The target is a bacterial rhodanese domain-containing protein.

Target sequence: MQAPPVHQRDFIMVFRNILPLVMNLESISTEELNGILAQENVHVFDMNDSSRWQQTHIPGAQNLDPNSISESDLNADKNSTLVFYCSNPMCRKAPNAAKKVKGMGFNDVRVLSAGITGWMSDGYEVEAA

Starting nanobody, numbered sequentially along the chain: QVQLQESGGGLVQPGGSLRLSCAASGLTGRLIYMGWFRQAPGKEREFVAMIYWSDGSTDYADSVKGRFTISRDNGKNTVYLQMDSLKPEDTAVYYCAALEVSSSGTITRRGRMSWGQGTQVTVSS

Modelled complex:
Amino acid sequence: MQAPPVHQRDFIMVFRNILPLVMNLESISTEELNGILAQENVHVFDMNDSSRWQQTHIPGAQNLDPNSISESDLNADKNSTLVFYCSNPMCRKAPNAAKKVKGMGFNDVRVLSAGITGWMSDGYEVEAA
Amino acid sequence: QVQLQESGGGLVQPGGSLRLSCAASGLTGRLIYMGWFRQAPGKEREFVAMIYWSDGSTDYADSVKGRFTISRDNGKNTVYLQMDSLKPEDTAVYYCAALEVSSSGTITRRGRMSWGQGTQVTVSS
């Protein structure tokens, strides 16, 4: 039997994406994000509390306060890929931030619905500050 | 290699209690946290609880808040999950998890989650 590979992760992604789907937001899978994470035009924003970001975050993710995001905080051009995440698929901080940032005119805004807990559960590497 | 050994699973009636334990061995870096995830048949693995090793702070999934309590024994690198007021929807395989990051002299520290073999918890009505 095939180990839980791409096929099972695809089904998990479907269940994870209910929140962005109903909010008309683009999503990104853990596998896809891991594949593009090193690109200079990809910016990942962690919406979790600063103390939690310091303990663990997706490699290179910048911690921003979801309640006070400004265009200058993003430090990215309008065609960059901006990815927002928080703790898990039911967390609204990242979808809410993504909706706000789309309103600022950014053309490629996505939500990692898996959050940090899904990223870790899927076996991807994390950083600590 | 971090090795994680779970124990304490079993069969209980709704409203009952169980206590899981998990001991970590083979640590070579800095332990960031230990915790518990669970997976019911046909469902995705989901976060349950974690405890951060530096300060003992905890996080819980909303579905278990007020019913489950995670705790630790620092001297033994052991984590416990006290599960009270158990419901049939808590039935799952419970996996101990630990995050260890390298202790080498890099500016950023990286690591991946390690997993135990799992222990079955069944809440039968």
């Amino acid at each position: 039997m095939q180990a839980p590979p791409v096929h099972q992760r695809d089904f998990i992604m479907v269940f994870r994406n209910i929140l962005p789907l109903v909010m008309n937001l683009e999503s990104i899978s853990t596998e896809e994000l891991n594949g593009i994470l090193a690109q200079e035009n990809v910016h990942v924003f962690d919406m979790n509390d600063s103390s939690r970001w310091q303990q663990t975050h997706i490699p290179g993710a910048q911690n921003l306060d979801p309640n006070s995001i400004s265009e200058s905080d993003l430090n990215a051009d309008k065609n960059s890929t901006l990815v927002f995440y928080c703790s898990n698929p039911m967390c609204r901080k990242a979808p809410n931030a993504a909706k706000k940032v789309k309103g600022m005119g950014f053309n490629d805004v996505r939500v990692l619905s898996a959050g940090i807990t899904g990223w870790m559960s899927d076996g991807y590497e994390v950083e600590a500050a | 290699q971090v090795q994680l050994q779970e124990s304490g699973g079993g069969l209980v009636q709704p409203g009952g209690s169980l206590r899981l334990s998990c001991a970590a061995s083979g640590l070579t870096g800095r332990l960031i946290y230990m915790g518990w995830f669970r997976q019911a048949p046909g469902k995705e693995r989901e976060f349950v609880a974690m405890i951060y090793w530096s300060d003992g702070s905890t996080d819980y999934a909303d579905s278990v808040k007020g019913r489950f309590t995670i705790s630790r024994d620092n001297g033994k690198n052991t984590v416990y999950l006290q599960m009270d007021s158990l419901k049939p929807e808590d039935t799952a395989v419970y996996y101990c998890a630990a995050l260890e990051v390298s202790s080498s002299g890099t500016i950023t520290r990286r690591g991946r989650m390690s997993w135990g073999q799992g222990t079955q918890v069944t809440v039968s009505s």

All structures and effects here come from computational prediction, and none has been measured.

Modeling suggests that V101M gains the binder affinity for the target. In CDR3, V101 only grazes the target's A128, whereas the longer, flexible methionine lies against both V126 and A128. The added nonpolar contact probably outweighs what is lost elsewhere: binder I32 against target Q55, and binder R110 against target P59. This variant becomes the current lead.

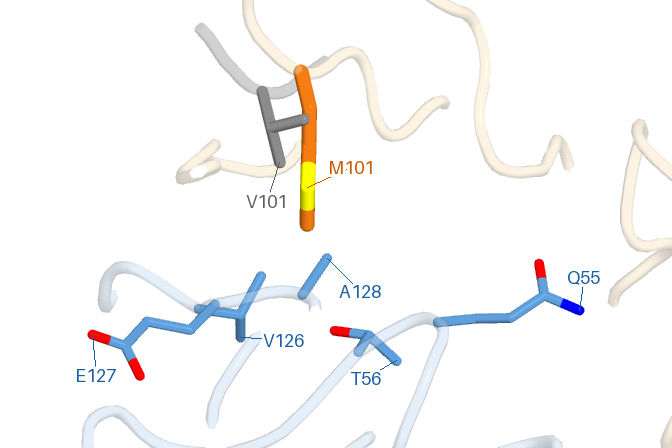
V101M, with the old side chain in gray, the new one in orange, and target residues Q55, T56, V126, E127 and A128 in blue. Only one of the repeated predictions is pictured each time, with dashes for its possible hydrogen bonds; the text follows the consensus of the predictions, so the two can differ.

The double mutation Y33G/G111P is predicted to weaken affinity sharply. In the current lead, Y33 of CDR1 rests on the target's M120, and G111 of CDR3 hydrogen-bonds to the target's V126, backbone to backbone. The variant cannot be placed reliably on the target. Glycine removes the aromatic ring, while proline restricts the backbone and has no amide hydrogen to donate, so either could be responsible. Neither is kept.

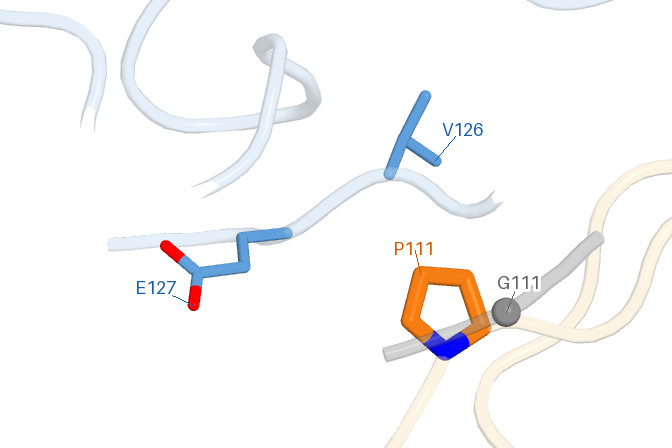
G111P laid onto the earlier design's pose, beside target V126 and E127.

With S103P in place, the binder is predicted to underperform the current lead. Neither serine nor proline at this CDR3 position makes a lasting contact with the target, so direct contacts do not explain the result. Binder D59 does stop nestling against target R52, which may reflect a stiffened loop shifting the fit. S103 stays.

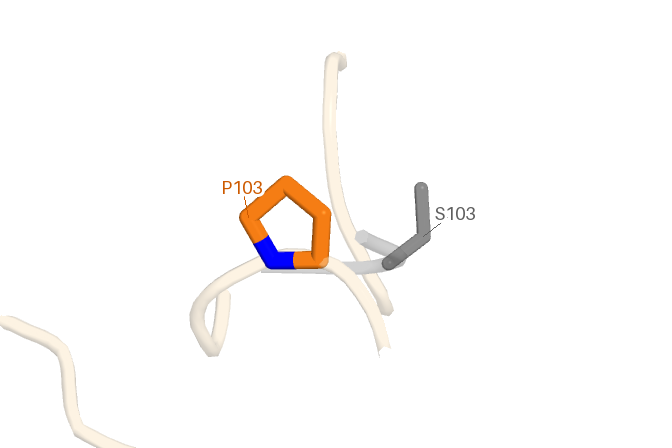
S103P, with no target residue close enough to be drawn.

The I32D/M50L variant is expected to bind less strongly than the current lead. In CDR1, I32 brushes the target's Q55, and aspartate finds no consistent partner. In CDR2, M50 lightly touches target T117 and M120, while leucine meets Q55 instead. Binder F37 and R110 pick up target M120 and P59 respectively, but binder S57 loses its hydrogen bond to target R52 and binder L99 leaves target V126. The trade appears unfavorable, and both mutations are dropped.

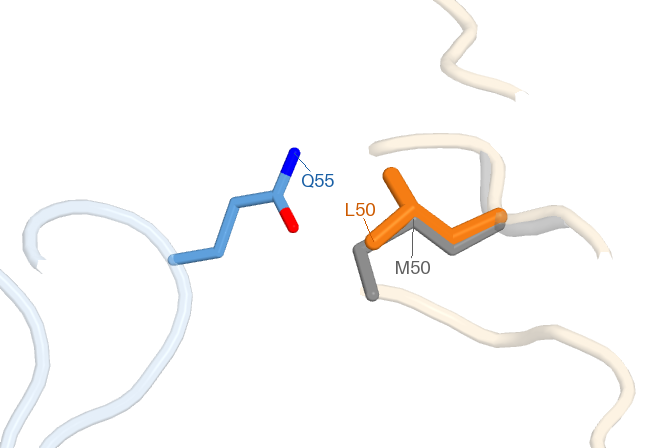
M50L near target Q55, with the old binder laid onto the new pose.

S54P/L99M gives a much weaker predicted binder than the current lead. Beforehand, S54 in CDR2 sits at the edge of the target's Q55, and L99 in CDR3 presses against the target's V126. Afterward, no dependable binding arrangement emerges. Proline may distort CDR2, or methionine may fit V126 less well than the branched leucine; the two effects cannot be separated. The current lead stands.

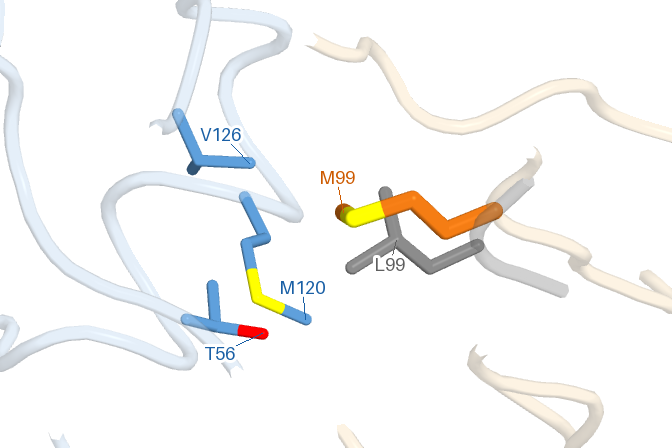
L99M with target T56, M120 and V126.

The S54G/I107G variant looks like a worse binder in the model. Glycine gives up the faint contact between binder S54 and target Q55, and CDR3 position 107 has no stable target contact with either residue. Binder D59 again loses its close fit against target R52. Added glycines could make the loops floppier, though the contacts offer little explanation. Neither mutation is carried forward.

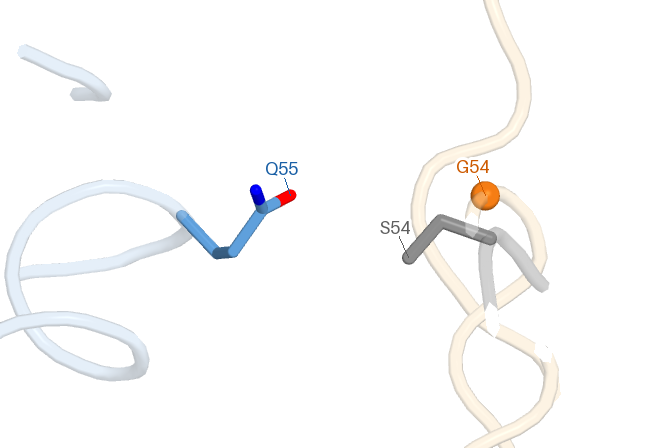
S54G beside target Q55.

Upon Y52H/M101L, the binder loses predicted affinity. Y52 in CDR2 lies against the target's R52 and Q55, and histidine keeps that contact while adding hydrogen bonds to both. At binder position 101, leucine only skims target Q55 and A128, giving up methionine's hold on V126. Binder R110 regains target P59. Lost nonpolar contact is a plausible cause, but histidine may also be a poorer fit despite its hydrogen bonds. Y52 and M101 remain.

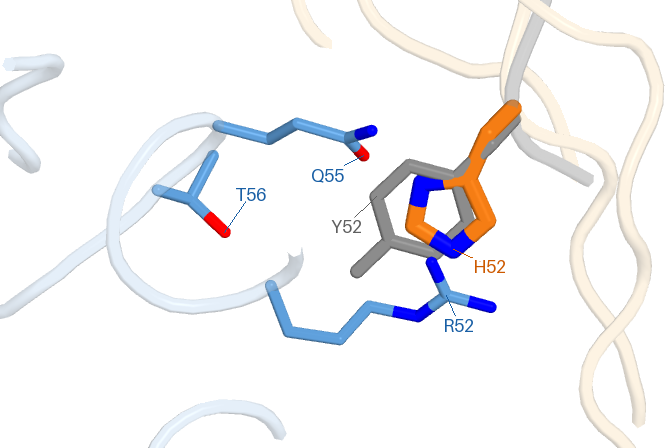
Y52H with target R52, Q55 and T56.

S54T leaves predicted affinity about where it is. Threonine hydrogen-bonds to the target's Q55, which serine only approaches in the current lead, and binder R110 again meets target P59. A hydrogen bond that probably competes with water may be worth little here. The mutation is not adopted.

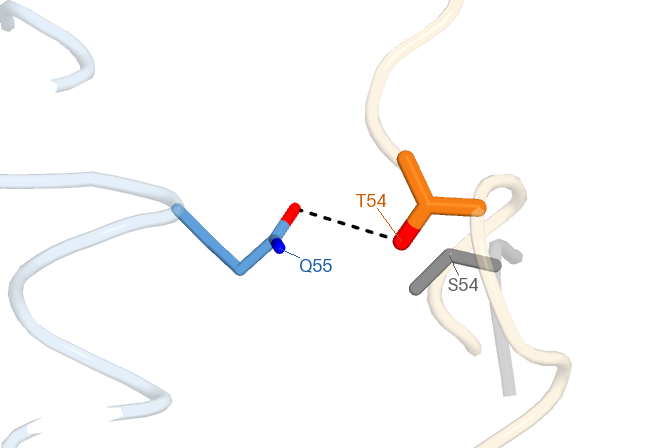
S54T beside target Q55.

With Y33I/T108I in place, the binder is predicted to outperform the current lead by a wide margin. Y33 gives up the target's M120, and the smaller isoleucine just reaches target T56, while binder M50 now settles against M120. In CDR3, T108 scarcely meets target E127, but isoleucine lies firmly along it, presumably on the nonpolar stem of the glutamate. Repacking around M120 and better cover of E127 could each contribute, and neither mutation is tested alone. Both join M101 in the new current lead.

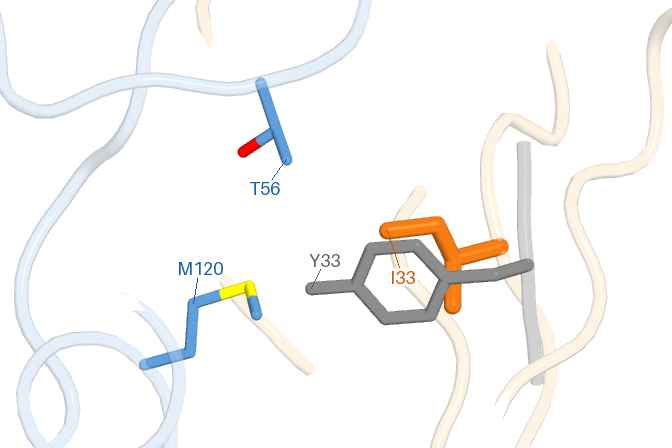
Y33I with target T56 and M120.

The L99E/G111I variant is expected to bind far less strongly than the current lead. Both binder positions engage the target's V126, L99 through its side chain and G111 through its backbone, and the variant yields no trustworthy complex. Glutamate would put a charge against a nonpolar surface, and isoleucine would add bulk where the backbones meet. Either could disrupt the site, and both are discarded.

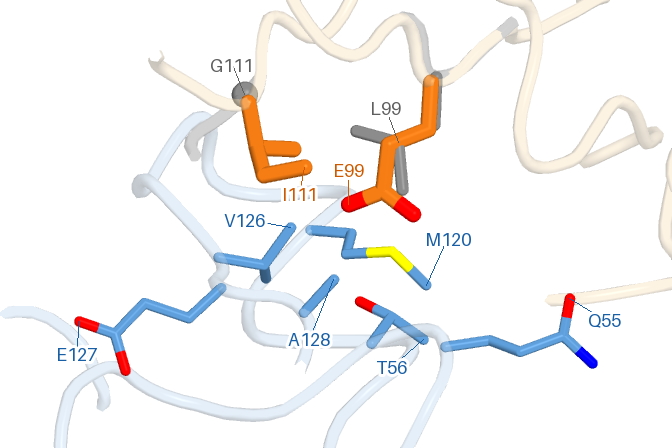
L99E/G111I laid onto the earlier design's pose, with target Q55, T56, M120, V126, E127 and A128.

Y52Q/L99I makes a much weaker predicted binder than the current lead. Glutamine keeps the tyrosine's contact with target Q55 but not with target R52, which also loses its hydrogen bond from binder S57. I99 still meets target V126 and adds M120, and binder R110 gains target P59 and V126. These additions do not compensate, suggesting that the ring's support of the target arginine matters, although I99 may share the blame. Neither is kept.

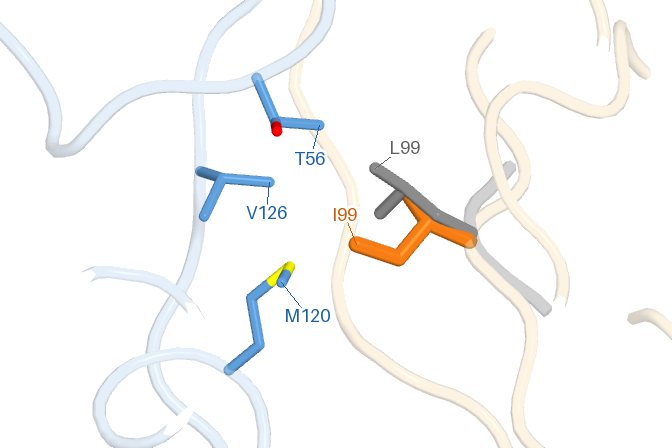
L99I with target T56, M120 and V126.

The S54R variant looks like neither a better nor a worse binder in the model. In the current lead, S54 hydrogen-bonds to the target's Q55; arginine merely brushes it, and binder M50 slips off target M120. Together with S54T, this suggests that the position tolerates different polar side chains and that its hydrogen bond is dispensable. Serine is retained.

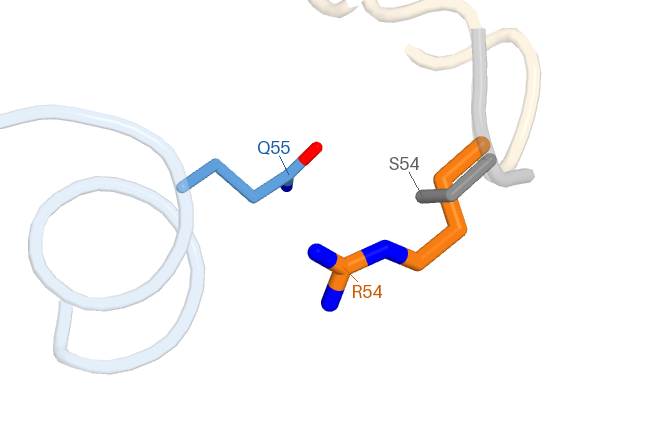
S54R beside target Q55.

Modeling suggests that the binder retains its affinity with R109G. This CDR3 residue hydrogen-bonds to the target's A128, backbone to backbone, and glycine does the same. The arginine side chain therefore seems to add little. The current lead is unchanged.

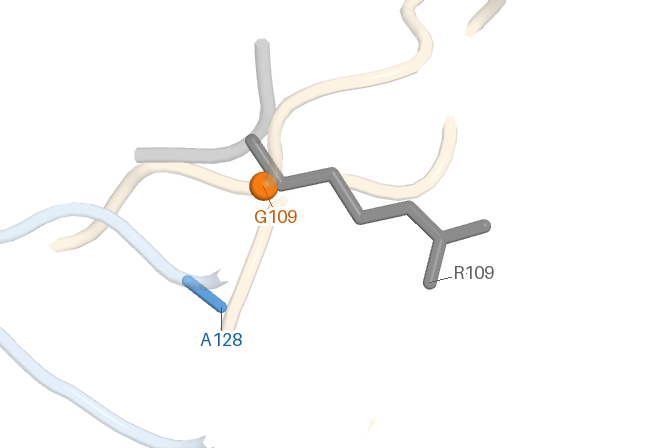
R109G beside target A128.

G111F is predicted to weaken affinity severely. Where glycine pairs with the backbone of the target's V126, phenylalanine leaves the model without a credible bound arrangement. As a single mutation, it shows that a change here is enough to upset the predicted interface, probably because the closely paired chains leave no room for a side chain. G111 stays.

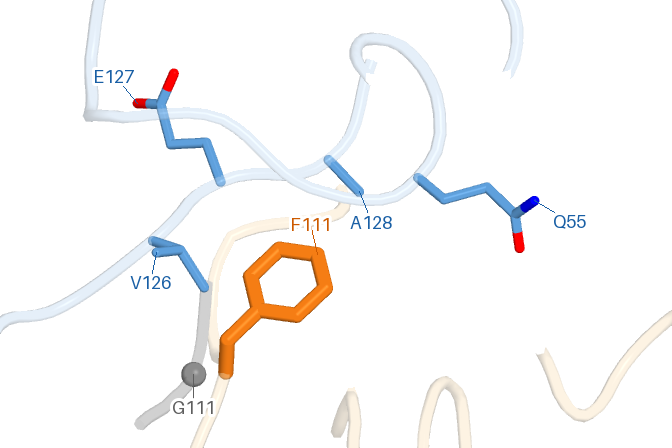
G111F laid onto the earlier design's pose, with target Q55, V126, E127 and A128.

With R110L/G111T in place, the binder is predicted to fall far short of the current lead. In CDR3, leucine keeps R110's contact with target E125 and E127 and adds P59, but cannot form its salt bridges. T111 preserves the backbone bond to target V126, yet binder R109 loses its own to target A128, and binder M101 leaves V126. In the framework, R45 loses a hydrogen bond to target S121, and E44 comes near the like-charged target D122. A new salt bridge from binder R112 to target E125 does not offset this. The spread of changes suggests a displaced CDR3, and the pair is rejected.

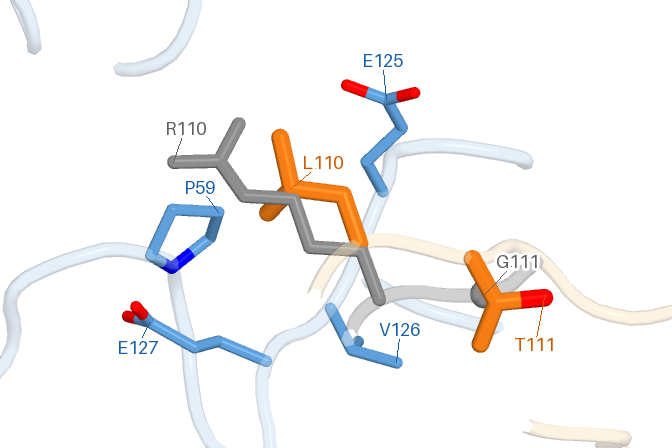
R110L/G111T with target P59, E125, V126 and E127.

The R110A variant is expected to bind about as strongly as the current lead. Alanine keeps only a contact with the target's E125, shedding the salt bridges to E125 and E127. These apparently contribute little overall, perhaps because water solvates the charges about as well. That makes G111T the likelier cause of the previous variant's loss, though leucine at 110 is not tested alone. R110 is retained.

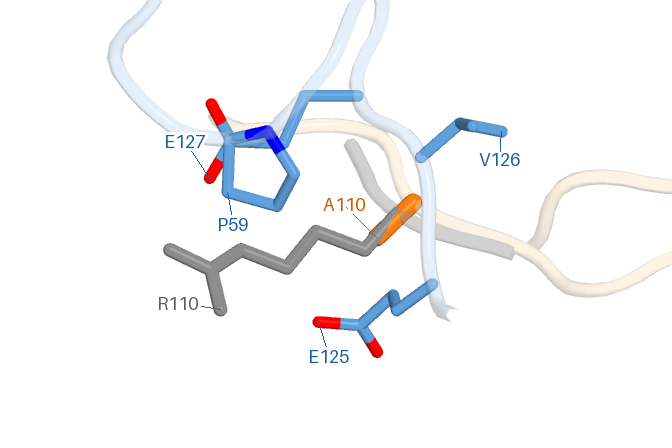
R110A with target P59, E125, V126 and E127.

The best design overall is Y33I/V101M/T108I, with a confidently modeled interface and much better predicted binding than the starting nanobody.

Final sequence: QVQLQESGGGLVQPGGSLRLSCAASGLTGRLIIMGWFRQAPGKEREFVAMIYWSDGSTDYADSVKGRFTISRDNGKNTVYLQMDSLKPEDTAVYYCAALEMSSSGTIIRRGRMSWGQGTQVTVSS

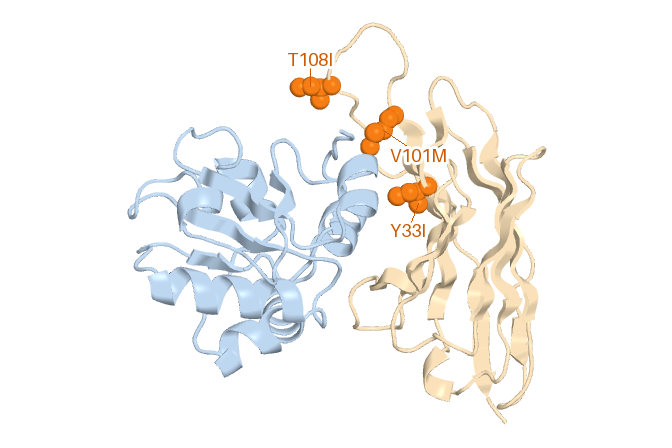
The whole final complex, with the target in pale blue, the binder in pale orange, and side chains that differ from the start as orange spheres.

The predictions favor a CDR3 that runs closely along the target's V126 to A128, held by backbone hydrogen bonds from binder positions 109 and 111. Glycine is preferred at 111, since every variant replacing it fares far worse. Nonpolar side chains surround this pairing: methionine at 101, the only improvement traced to a single mutation, leucine at 99, and isoleucine at 108, whose benefit is seen only together with isoleucine at 33.

On the target's helices, the favored design covers M120 with binder M50 and M113, and holds target R52 with the ring of binder Y52, hydrogen bonds from S57 and T58, and a salt bridge from D59. Framework residues, left unmutated throughout, complete the interface: F37, F47, R45 and W115 around target T117 and S121, and E44 paired with target R16.

Binder position 54 accepts threonine or arginine, and the arginines at 109 and 110 can each be removed with little predicted change, so polar side-chain contacts there look like poor places to seek gains. The predictions argue against any side chain at 111 and against proline at 103. Less firmly, because those mutations come in pairs, they also discourage replacing Y52 or L99, or putting glycine or proline at 54.